# Binder mutations against a Simiduia sulfur carrier protein

The site on this target, a sulfur carrier protein from Simiduia, posed a problem of mixed chemistry. Small hydrophobic side chains and an aromatic ring lay among charged residues and exposed backbone. A binder had to cover the nonpolar surface while supplying partners for the polar groups beside it.

Target sequence: MLSLQINNQPVQAPAQSPLAEVLAQWPALPSQYAVAVNGQFVPRHQYSNFHLHDGDQIDVVVPVSGG

Starting binder, an 84-residue minibinder: DEILELLLDSGFTVSEAQSSKFGIVAFREIKGKDGKKYIYSLMYNKKKGILDVEKLDENDEDVEVKTIYGEDEIKEFLEKLKNQ

Folding the sequences together gives this model.
Amino acid sequence: MLSLQINNQPVQAPAQSPLAEVLAQWPALPSQYAVAVNGQFVPRHQYSNFHLHDGDQIDVVVPVSGG
Amino acid sequence: DEILELLLDSGFTVSEAQSSKFGIVAFREIKGKDGKKYIYSLMYNKKKGILDVEKLDENDEDVEVKTIYGEDEIKEFLEKLKNQ
């Protein structure tokens, strides 16, 4: 099992999980979002081939309506 | 700071990543010459001076992915988008 963080929340996933599978469990993703792993932007076409490692920090960034 | 103003002037919605203070994420919906809807998703790392660019089609598939290095090149790219 991998110990990950998504938006500073702890998540566990099977070893060698690709980013796509972890994101599929993340609730309510809108159509506009961006993802970074350890501060590195990951384009959508790479999600299924981006394999995660223990301790990875994932940022899922969505649009913010005005304040 | 100038990059943030260009993003806002170009019609982008701006957000920040939560787990690190590496930079700014911005989104803009545009309409191509073909009448189809596209989304620009940008990630600007001010510390490293890089802009990651992803253009998505109406099926949420990448039609363009590139990285732009240097603040002058980033400003030039954003100025071109401002006119779309």

All structures were modeled, so every effect on binding is a prediction and not a measurement. Each trial mutated the template, meaning the best binder so far. Residues belong to the binder unless labeled as the target's.

## Trial 1: V to I at position 25, V to S at position 65

With these mutations, predicted affinity for the target fell. I25, on strand 2, still lay against target V61. On strand 5, V65 had covered target P43 and H45, whereas the small, polar S65 only grazed H45. That lost cover may have contributed, as may the hydrogen bonds lost from S15 to target V64 and from S19 to target D59.

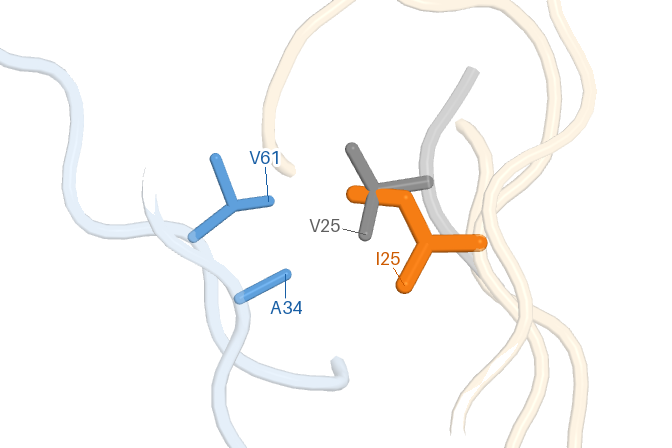
V to I at position 25 near target A34 and V61, with the old side chain gray, the new one orange and target residues blue. Dashes in these pictures mark polar contacts in a single prediction; the discussion ignores those that don't recur across predictions.

## Trial 2: S to R at position 15, I to F at 39, D to Y at 60, E to K at 61

This set made for a better predicted binder and became the template. On strand 1, S15 had hydrogen-bonded to the backbone of target V62 and V64. The longer R15 lay along target V61 and P63 and bonded to the P63 backbone. F39 kept the contact with target Q32, loop residue 60 traded a salt bridge to target R44 for packing against target S31, and K61 made no lasting contact. Broader packing plausibly helped, although no mutation was tested alone.

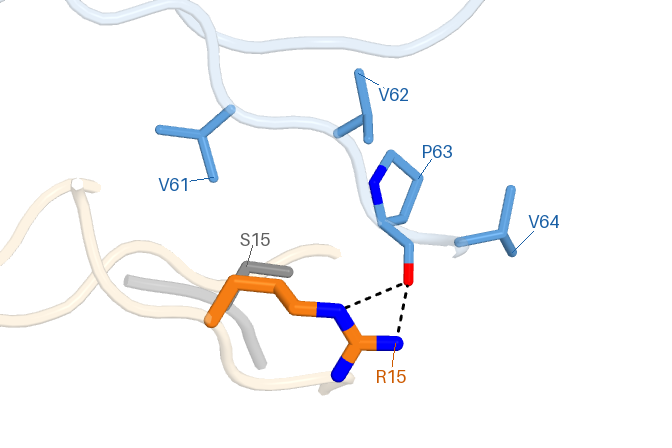
S to R at position 15, with target V61, V62, P63 and V64.

## Trial 3: F to N at position 39, D to I at 52, E to Y at 54, L to W at 56

For this variant, predicted affinity fell sharply, and no reliable complex emerged. In the template, F39 had met target Q32, while D52, E54 and L56 on strand 4 had lined target F41, P43 and R44. Bulky rings may have crowded that region, and Y54 lacked the carboxylate that had bonded to the target R44 backbone.

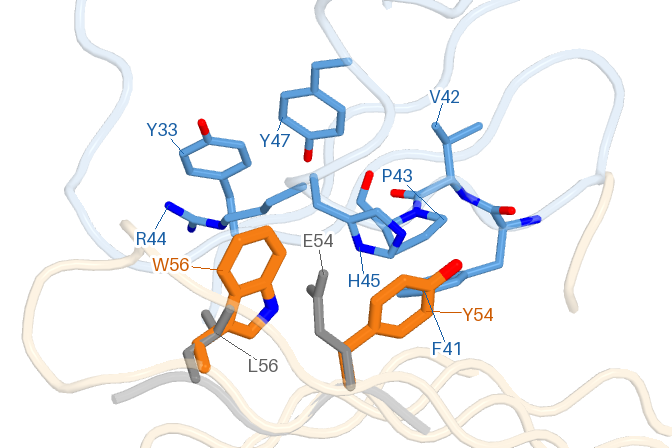
E to Y at position 54 and L to W at 56, overlaid on the template's pose near target F41, P43, R44 and H45.

## Trial 4: G to L at position 23, M to F at 43

Predicted affinity improved after these mutations, and both were carried forward. On strand 3, F43 kept the methionine's contacts with target A36 and F41 and added target G39. A flat ring probably suited this patch of small residues beside an aromatic one. L23 brushed target G39 and D59, where glycine had made no stable contact. F22 lost its packing, while Q18 gained a backbone hydrogen bond to target N8 and S19 reached target Q57.

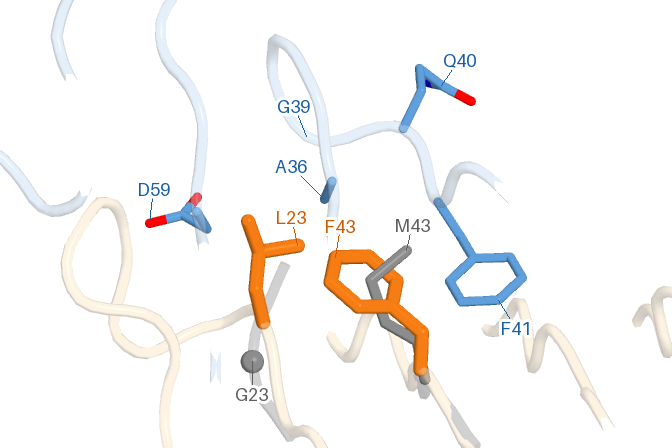
M to F at position 43 and G to L at 23, with target A36, G39, F41 and D59.

## Trial 5: R to A at position 15, S to L at 19, E to N at 54

As modeled, this combination appeared to impair binding. A15 gave up the hydrogen bond to target P63. In the loop, L19 added packing on target Q5 but lacked the hydroxyl that had bonded to target D59. N54 retained target F41 while losing target P43 and R44. Each mutation removed a hydrogen bond, and new ones from S20 apparently did not compensate.

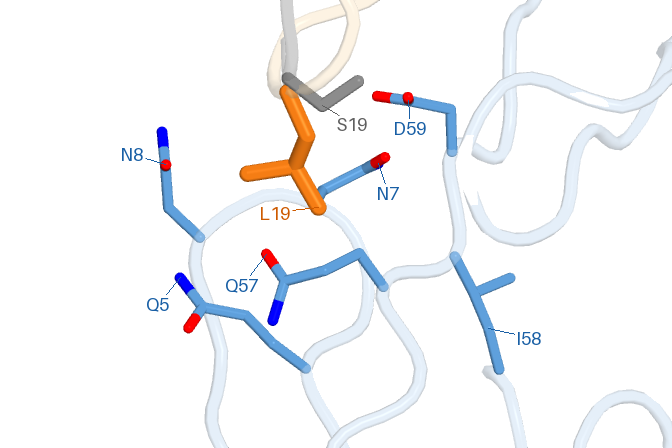
S to L at position 19, near target Q5, Q57 and D59.

## Trial 6: V to S at position 25, R to H at 28, E to W at 54

This variant was probably a far worse binder, and it could not be placed on the target with confidence. S25 put a hydroxyl where valine had met target V61, and R28 had only skimmed target Q32. As in trial 3, a large ring replaced E54, suggesting crowding or a lost bond at target R44 without proving either.

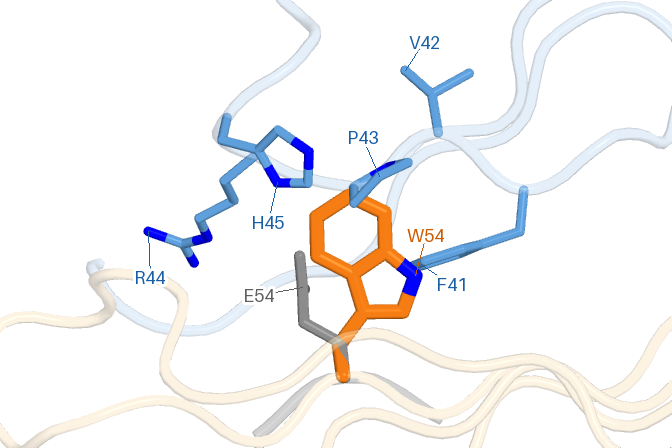
E to W at position 54, overlaid on the template's pose near target F41, P43 and R44.

## Trial 7: F to L at position 27, E to D at 54, D to E at 62

With these conservative mutations, computed affinity fell. The F27 ring on strand 2 had spanned target Q32 to A34 and V61 to P63, but leucine reached only the second stretch. D54 kept its charge yet lost target P43 and the bond to the R44 backbone, suggesting that length mattered. E62 preserved the hydrogen bonds to target R44 and H45, making it the least likely cause.

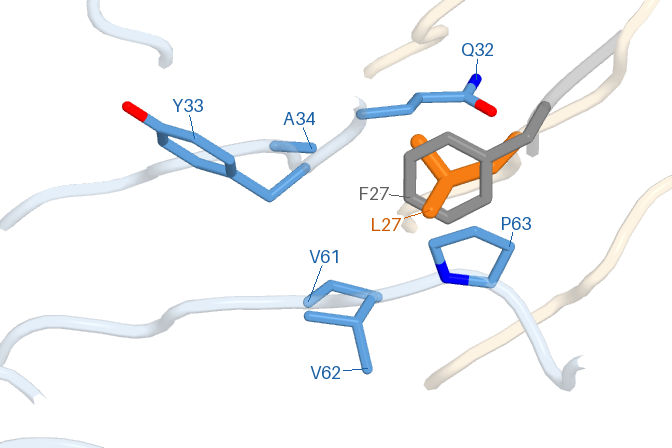
F to L at position 27, with target Q32 to A34 and V61 to P63.

## Trial 8: T to I at position 13, V to L at 14

This pair left predicted binding about the same, and the template was retained. On strand 1, I13 touched target P63 more lightly than threonine had, and position 14 made no persistent contact as either residue. The added hydrophobic bulk found little to cover.

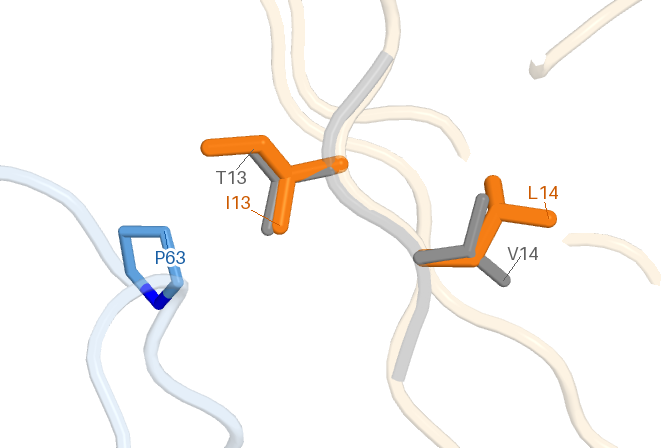
T to I at position 13 and V to L at 14, with target P63.

## Trial 9: I to V at position 3, V to A at 25, S to A at 41

For this variant, predicted affinity rose, and it became the template. A25 still reached target V61, A41 on strand 3 remained only lightly in contact, and helix position 3 stayed off the interface. Y60 gained a hydrogen bond to target S31, while R15 and F43 each lost a contact. Smaller side chains may have let the surfaces settle together, but the contacts did not clearly explain the gain.

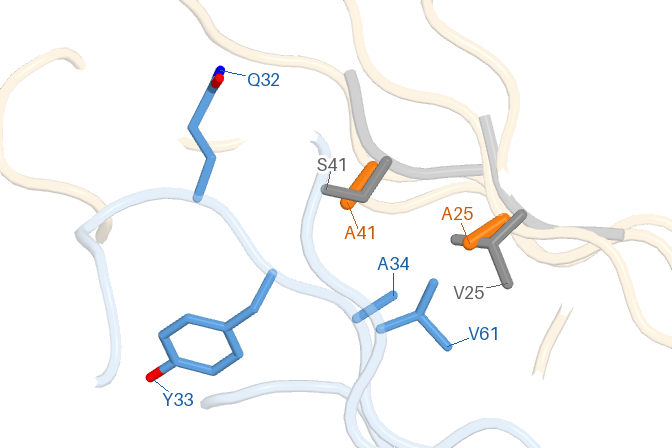
V to A at position 25 and S to A at 41, with target Q32, Y33, A34 and V61.

## Trial 10: E to P at position 16, L to G at 42

Predicted affinity was reduced after these mutations. Position 16 grazed target V61 before and after, and G42 came only slightly nearer target A34 and F41. The contacts explained little. Proline and glycine both tend to destabilize strands, so the cost may have lain in the binder's own sheet.

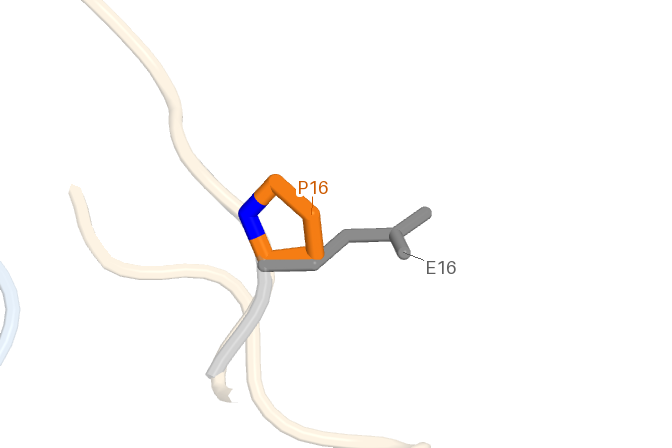
E to P at position 16, with no target residue near enough to show.

## Trial 11: A to V at position 17, L to G at 42

In the model, this pair appeared to weaken binding. V17 rested on target D59 as alanine had, but neighboring Q18 lost its packing on target N7 and its backbone bonds to target N8 and D59. The branched valine may have displaced the loop, although G42, shared with trial 10, could also have been responsible.

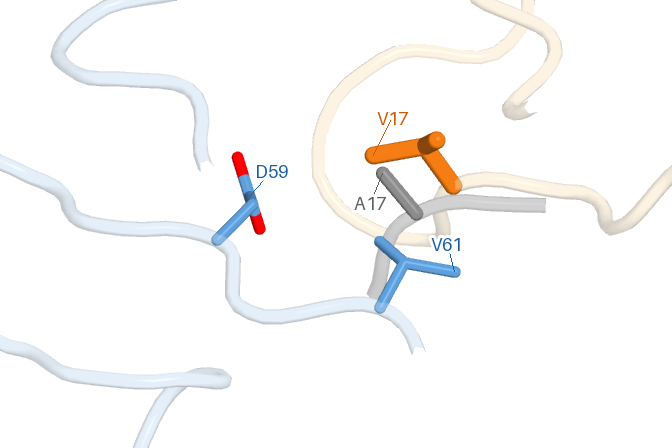
A to V at position 17, with target D59 and V61.

## Trial 12: S to I at position 19, A to K at 25, F to L at 27, F to H at 39

This variant was probably a much worse binder. K25 formed a salt bridge with target D59, but I19 lost the side-chain hydrogen bond to that residue. L27 no longer reached target Y33 and A34, and H39 scarcely met target Q32. The new charge pair apparently could not offset these losses, and lysine may have fitted poorly beside target V61.

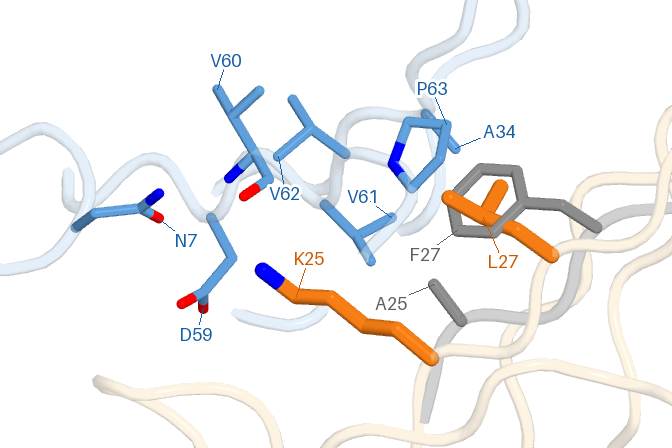
F to L at position 27 and A to K at 25, near target A34, D59, V61 and P63.

## Trial 13: Q to A at position 18, Y to D at 60, D to V at 62, T to R at 67

With these mutations, modeled affinity fell. A18 kept all of the glutamine's contacts, including its backbone bonds, and R67 merely brushed target Q40 and F41. The likelier costs lay in the loop after strand 4. D60 lost the tyrosine's packing and hydrogen bond at target S31, and V62 could not accept hydrogen bonds from target R44 and H45.

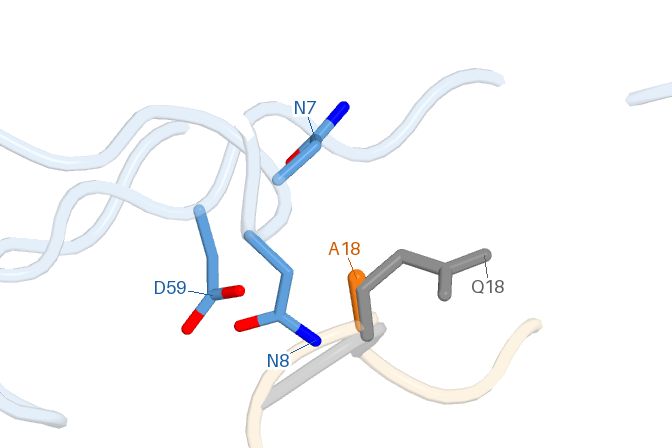
Q to A at position 18, with target N7, N8 and D59.

## Trial 14: R to E at position 15, F to W at 43, L to I at 56, D to T at 62

This set made for a worse predicted binder. W43 added packing on target V61 and a hydrogen bond to the target G39 backbone. E15 shifted its backbone partner from target P63 to V64, and I56 stayed against target R44. T62, however, lost the hydrogen bonds to target R44 and H45, which may have masked any benefit from tryptophan.

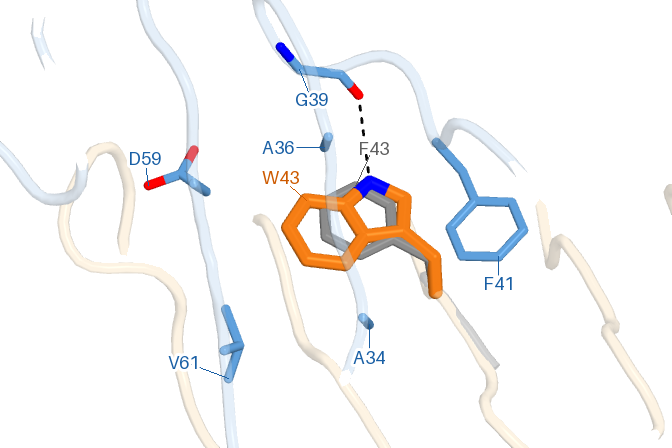
F to W at position 43, near target A36, G39, F41 and V61.

## Trial 15: T to I at position 13, A to V at 17, S to Q at 20

For this variant, expected affinity fell below the template's. I13 remained on target P63, and position 20 had no stable partner before or after. V17 added target V61, but Q18 again lost its backbone bonds to target N8 and D59. This repeat of trial 11, without G42, strengthened the inference that valine disturbed the loop.

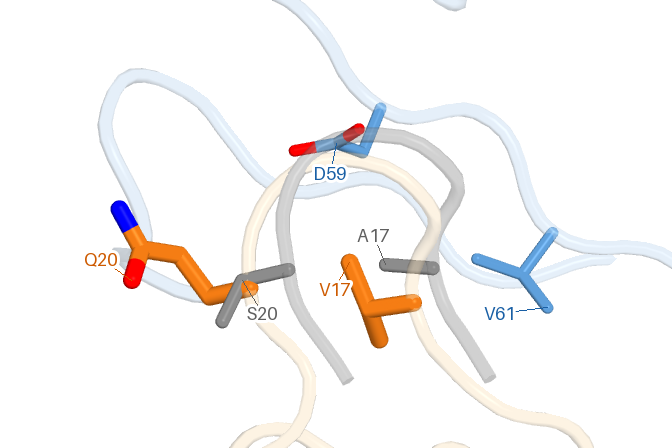
A to V at position 17 and S to Q at 20, with target D59 and V61.

## Trial 16: L to Y at position 23, F to I at 27, D to M at 52

Predicted affinity was greatly reduced after these mutations, and the binding pose was uncertain. L23 had rested on target G39 and D52 on target F41, while F27 had bridged two target segments. Losing that ring was a plausible cause, consistent with trials 7 and 12, although the other two mutations could not be excluded.

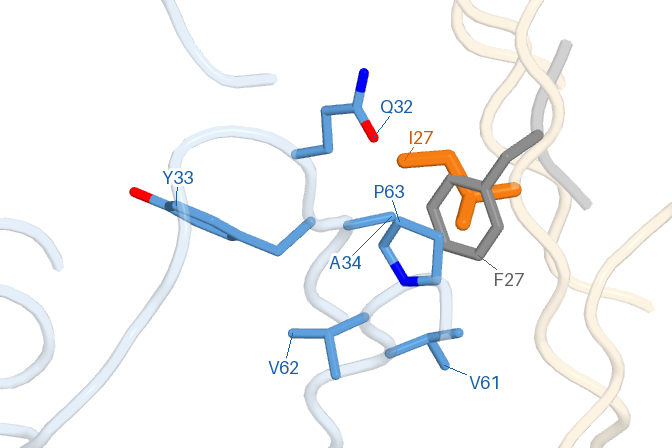
F to I at position 27, with target Q32 to A34 and V61 to P63.

## Trial 17: T to I at position 13, E to N at 29

As modeled, this pair appeared to impair binding. I13 kept the contact with target P63. N29 on strand 2 formed a hydrogen bond to target Q32, where glutamate had had no regular partner, and Y60 also engaged that residue. These added contacts did not account for the decline.

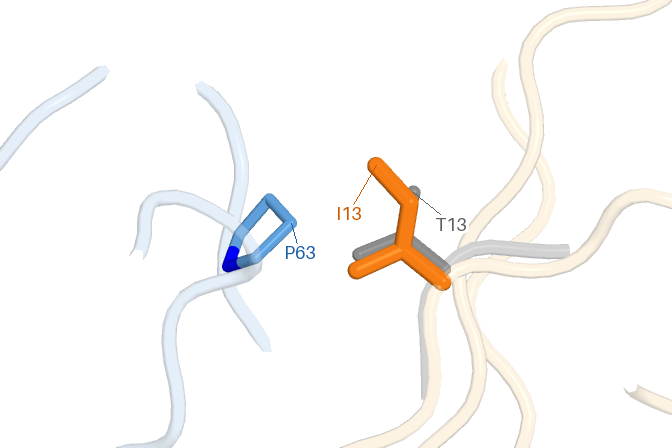
T to I at position 13, with target P63.

## The resulting design

The best design was the trial 9 variant, which combined the mutations of trials 2, 4 and 9. It was predicted to bind far better than the starting binder, with a confidently modeled interface.

Final sequence: DEVLELLLDSGFTVREAQSSKFLIAAFREIKGKDGKKYFYALFYNKKKGILDVEKLDENYKDVEVKTIYGEDEIKEFLEKLKNQ

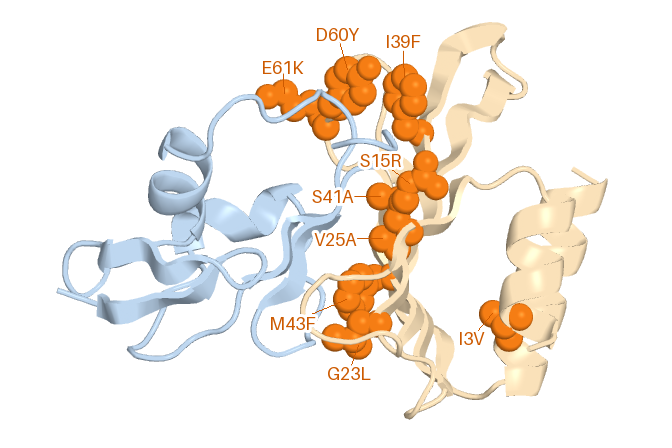
The final complex, with the target pale blue, the binder pale orange and side chains that differ from the start as orange spheres.

## What the target favored

Because mutations were always tested in groups, these preferences are inferences. The predictions favored aromatic cover of the nonpolar surface, with F27 spanning target Y33, A34 and V61 to P63, and F43 on target A36 and F41. A25 was enough against target V61. R15 on target P63, L23 on target G39, F39 on target Q32, Y60 on target S31 and V65 on target P43 and H45 extended the packing.

At the polar edges, the predictions favored carboxylates able to reach the backbone of target R44 and H45, supplied by E54 and D62. They also favored a small A17 and the S19 hydroxyl in the loop that bonded to target N8 and D59.

They argued against aliphatic replacements for F27, shorter or aromatic residues at 54, loss of the acid at 62, valine at 17, hydrophobic residues at 19, and glycine or proline at strand positions 42 and 16. A new contact seemed a poor trade whenever it came with the loss of the ring at 27 or of these hydrogen bonds.